# Side-chain replacements in a minibinder against ribonuclease VapC

The target is bacterial ribonuclease VapC: MLIDAERTALDLDALIADDDEPAIAAITVAELGVGVEVATGRRKQARTAFLDDVVATLPIIDYDLDVARAHTRLLVAVRAAGRPRGAHDLLIAATALATGRIVVTSDRPGFDGLPGVTVRRPG

The starting minibinder is: MSEKERDVLFILLLRYILPREKRKREGRKMNEKDLEEFDEMAKEVEKDADDAADYVKNARGVLIKR

Every structure and every effect on binding described here is predicted by computation, not measured.

## The acidic patch

Trial 1 makes the binder replacements R20->Y + R66->D, and predicted affinity falls. The binder's R20, in helix 1, forms salt bridges with target D13 and D18. Tyrosine still hydrogen-bonds to this patch but brings no positive charge. At the binder's tail, D66 turns a repulsion with target R120 into a salt bridge, yet lies near the like-charged target D20. Either replacement could contribute to the loss, and the starting design remains the baseline, the best design so far.

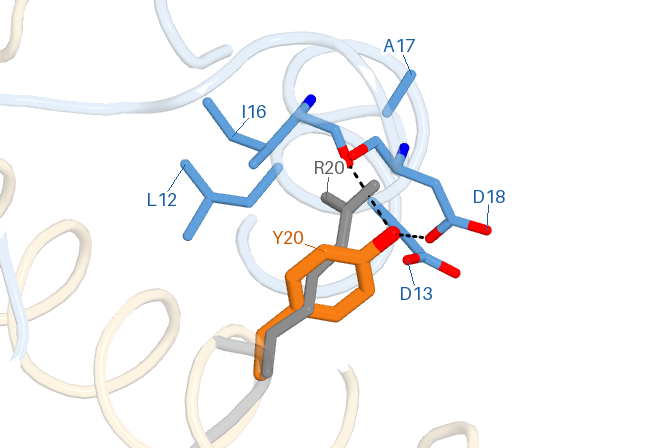
R20->Y is shown near target D13, I16 and D18, with the old side chain gray, the new one orange and target residues blue. Dashes in these pictures mark polar contacts in a single prediction; some don't hold up in repeat predictions, and the text doesn't count them.

Trial 2 tests R20->E, which is predicted to bind far more weakly. The variant has no reliable placement on the target. A reasonable inference is that the target's D13 and D18, which attract arginine, repel glutamate.

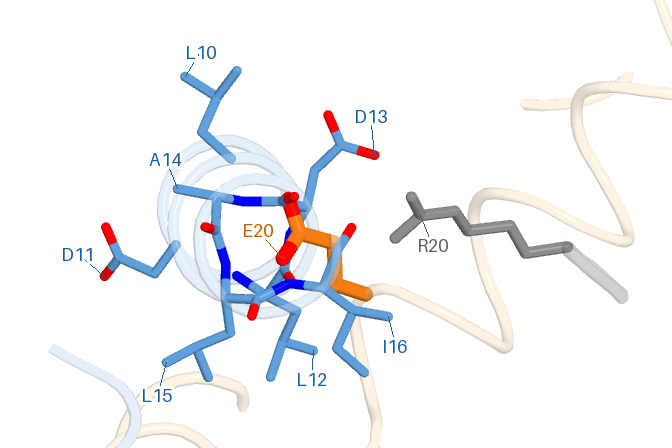
R20->E is overlaid on the baseline pose, near target D11, D13 and I16.

In trial 3, R20->E + A59->Q underperforms badly in silico. The binder's loop residue A59 normally rests against target L32, but the variant's position is too uncertain to show what glutamine does. Since R20->E causes a large loss alone, we learn only that A59->Q does not rescue it.

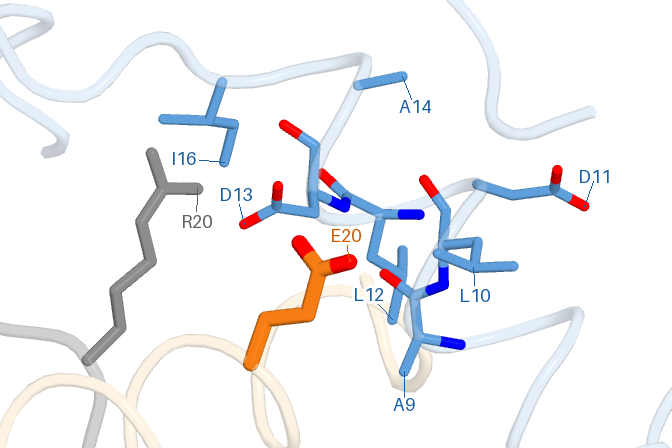
R20->E from the paired variant is superimposed on the baseline pose, beside target D11, D13 and I16.

## Around the target's F50 helix and D107 loop

Trial 4 introduces L14->Y, and predicted affinity falls steeply. This helix 1 leucine lies against target F50. No dependable complex emerges with tyrosine, whose larger ring and polar hydroxyl may fit poorly in a nonpolar site.

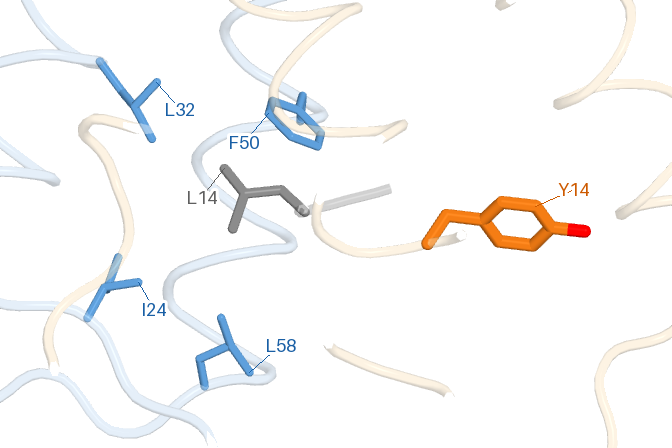
L14->Y is laid onto the baseline pose among target I24, L32, F50 and L58.

The replacement in trial 5, D48->Y, is predicted to be harmless but brings no gain. The loop aspartate only grazes target R43, and tyrosine finds no lasting partner, so little appears to be at stake. The baseline is unchanged.

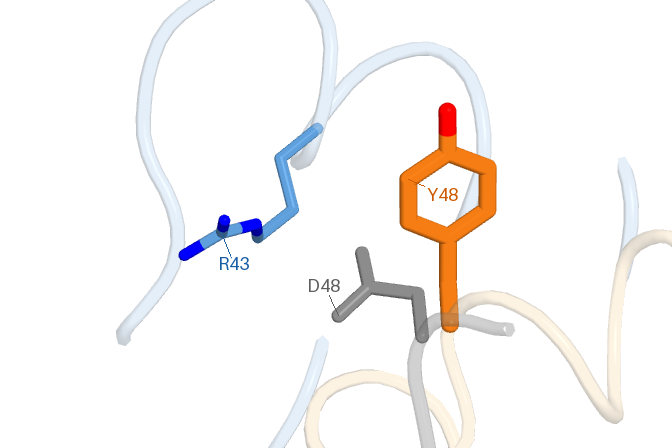
D48->Y is shown with target R43.

Trial 6 combines F38->L + R60->M and is predicted to be harmful. In helix 2, the smaller leucine loses phenylalanine's contact with target A9. The binder's loop residue R60 lies against target F111 and pairs with target D107, whereas methionine merely brushes target I92, V104 and T105. Both sites lose contact, so the cost cannot be assigned to one, and the pair is set aside.

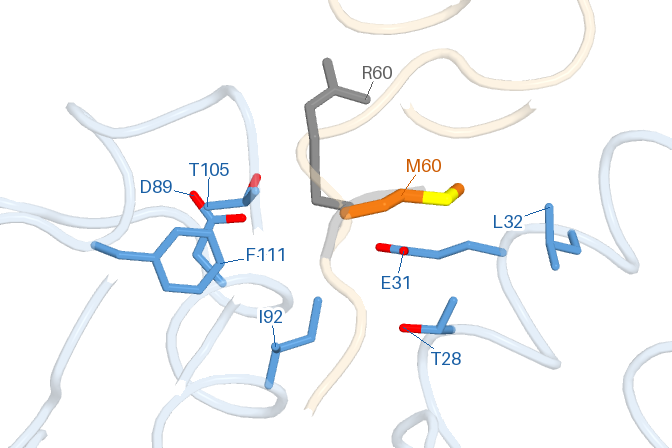
R60->M is shown among target I92, T105, F111 and their neighbors.

## Along helix 1 and the binder's strand

With D7->L in trial 7, predicted affinity rises. The helix 1 aspartate has no persistent target contact, and leucine only skims target S106, so direct contacts explain little. Leucine favors helices more than aspartate does and may steady this segment. Elsewhere, binder F38 reaches target A5, and binder E46 hydrogen-bonds to the backbone of target I3. This variant becomes the baseline.

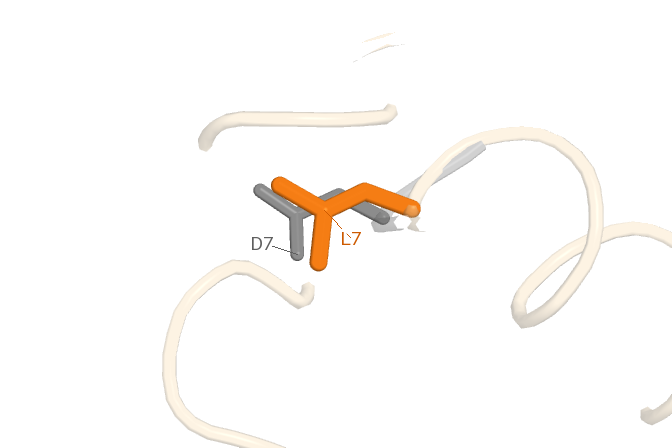
D7->L is shown with no target residue near enough to draw.

Trial 8 applies R20->Y alone to the new baseline, and it is predicted to bind far more weakly. Tyrosine touches target I16 and hydrogen-bonds to target D18, but cannot reproduce arginine's salt bridges. Together with the glutamate variants, this suggests that the patch favors a positive charge. R66->D may have softened the loss in trial 1, although the different baselines leave that uncertain.

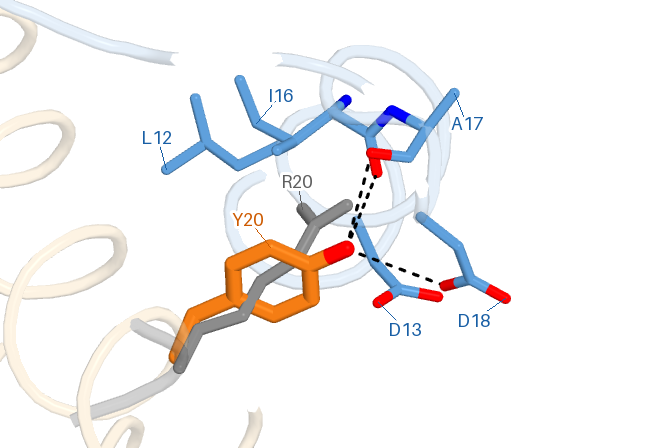
R20->Y is shown facing target D13, I16, A17 and D18.

In trial 9, I64->W leaves predicted affinity about level. This strand position keeps its backbone pairing with target I102 and its packing against target I16, P22 and V104. Tryptophan adds a hydrogen bond to target D20, while binder R20 loses its links to target D13 and the backbone of target I16. Gains and losses may cancel, and isoleucine stays.

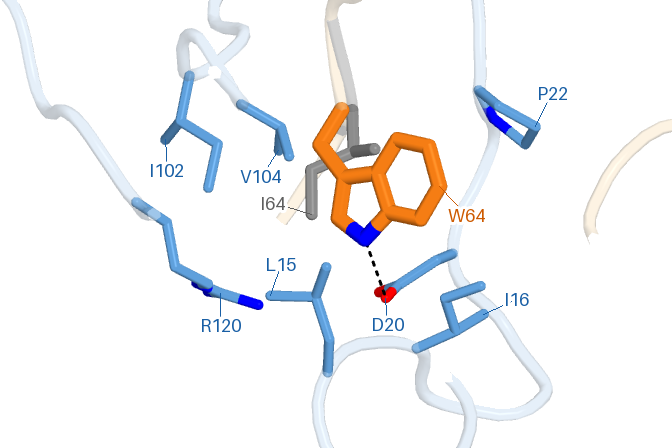
I64->W is shown among target I16, D20, P22, I102 and V104.

Trial 10, R6->D + R60->S, performs much like the baseline in silico and is not retained. In helix 1, D6 maintains contact with target S106 but approaches the like-charged target D107. Binder S60 keeps a backbone hydrogen bond to target T105 while giving up arginine's packing and its salt bridge to target D107. New contacts, including binder F10 against target T28, may compensate. Arginine at position 60 thus appears dispensable in this combination.

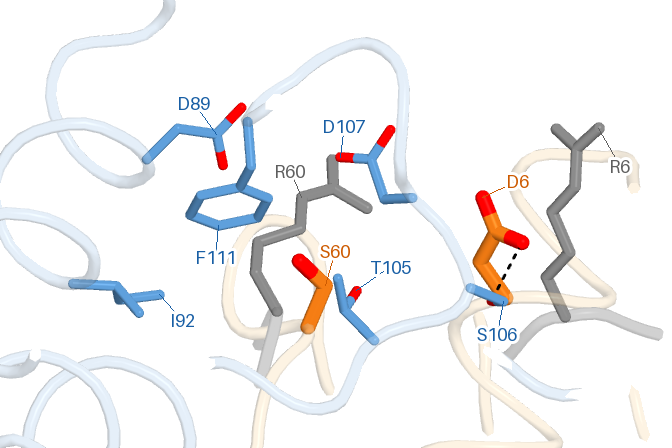
R6->D + R60->S is shown around target T105, S106, D107 and F111.

## Helices 2 and 3 and the binder's N terminus

Trial 11 pairs D39->I + Y55->M and outperforms the baseline in silico. In helix 2, isoleucine keeps aspartate's contact with target A5 and also reaches target E6, where removing a negative charge may help. In helix 3, tyrosine touches target L32, G35, V36, R47 and F50, while methionine retains only the R47 contact. That smaller footprint does not explain a gain, and neither replacement is tested alone. Both pass into the baseline.

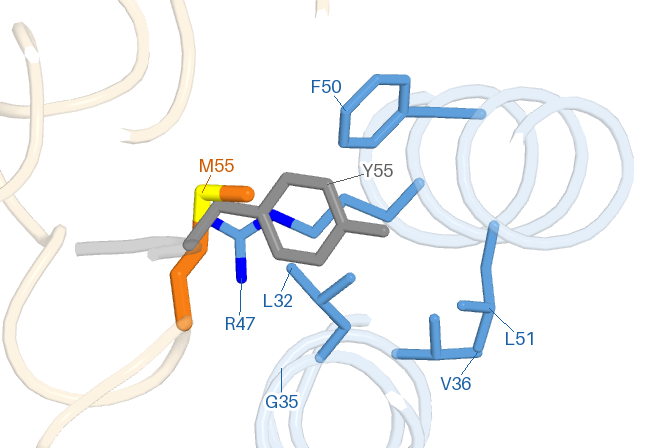
Y55->M is shown beside target L32, G35, V36, R47 and F50.

For M1->Y in trial 12, predicted affinity hardly moves. The terminal methionine has glancing contact with target S106 and R121, and tyrosine is just as loosely associated with target P122. The position seems peripheral, and methionine remains.

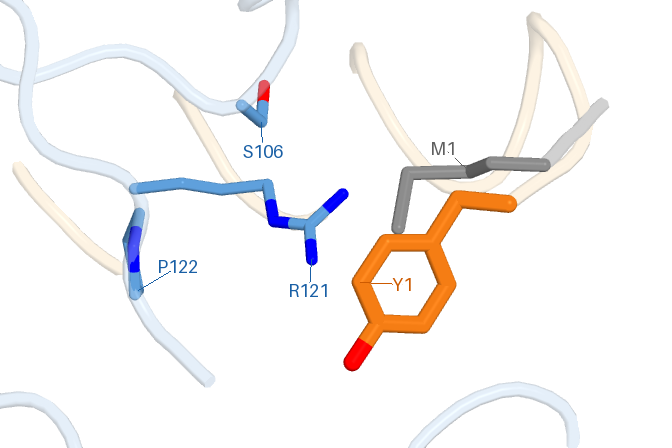
M1->Y is shown near target S106, R121 and P122.

Trial 13 makes D54->V, which is predicted to be harmless, with no advantage. Valine removes a helix 3 salt bridge to target R47 and forms no stable contact of its own. Binder D51 also pairs with that arginine in the starting design and may be sufficient. The baseline keeps D54.

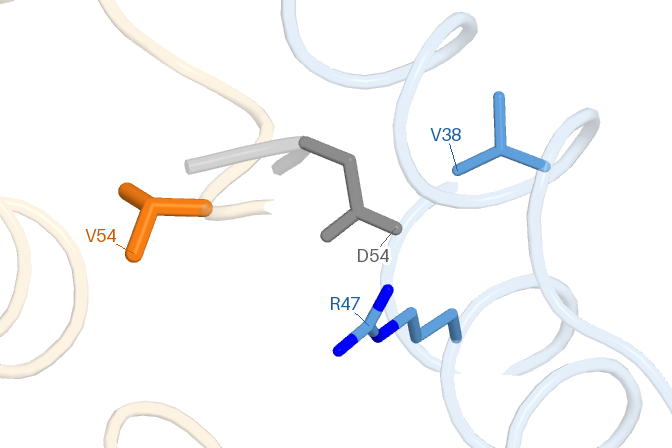
D54->V is shown with target V38 and R47.

## The target-facing side of helix 1

In trial 14, L13->I roughly matches the baseline in silico. Leucine lies against target V104, and isoleucine also reaches target L12, T105 and P122, while binder I17 loses touch with target L58. The site appears to accept either aliphatic shape, and leucine is kept.

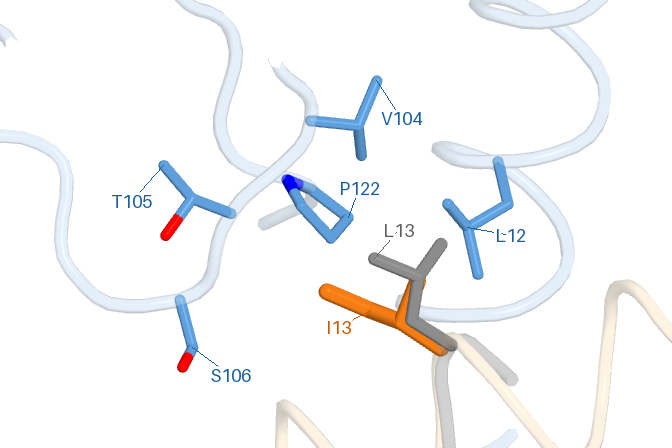
L13->I is shown among target L12, V104, T105 and P122.

Trial 15 tests K24->D, which is predicted to be very harmful. Lysine donates hydrogen bonds to the backbone of target D18 and D20. An aspartate side chain cannot do so and would bring negative charge to an acidic loop. This explanation is an inference, because the variant cannot be placed with confidence. Lysine stays.

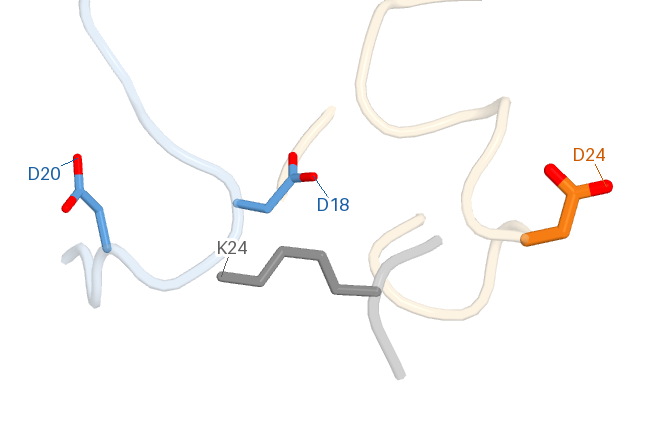
K24->D is overlaid on the baseline pose beside target D18 and D20.

Trial 16 introduces I11->F, and the variant is predicted to bind more tightly. Isoleucine scarcely reaches target F50, whereas phenylalanine settles against it, plausibly because its ring offers greater reach and a broad nonpolar face. Binder M55 also gains contact with target G35, although binder F10 parts from target T28. The replacement is carried forward.

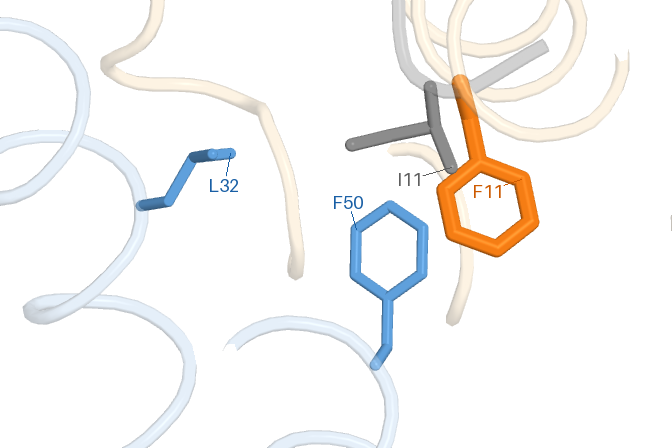
I11->F is shown with target L32 and F50.

## The whole interface

The best design in the series carries D7->L + I11->F + D39->I + Y55->M and is predicted to bind far more tightly than the start.

Its sequence is: MSEKERLVLFFLLLRYILPREKRKREGRKMNEKDLEEFIEMAKEVEKDADDAADMVKNARGVLIKR

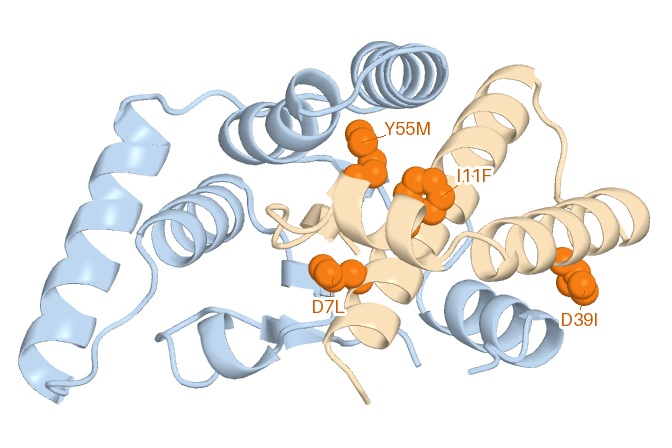
The whole complex shows the target in pale blue and the binder in pale orange, with side chains that differ from the start as orange spheres.

Against VapC, the predictions favor long, positively charged hydrogen-bond donors at binder positions 20 and 24, facing target D13, D18 and D20. Around target F50 they favor nonpolar side chains of suitable size, with phenylalanine at binder position 11 and leucine at 14. Binder residues 62 to 65 complete the modelled interface by pairing with the target's strands, and position 64 accepts isoleucine or tryptophan.

The predictions also favor leucine at binder position 7 and the combination of I39 with M55, while the replacements tried at binder positions 1, 13, 48 and 54 make little difference. They argue against acidic residues at binder positions 20 and 24, tyrosine at 14 or 20, and the pair F38->L + R60->M.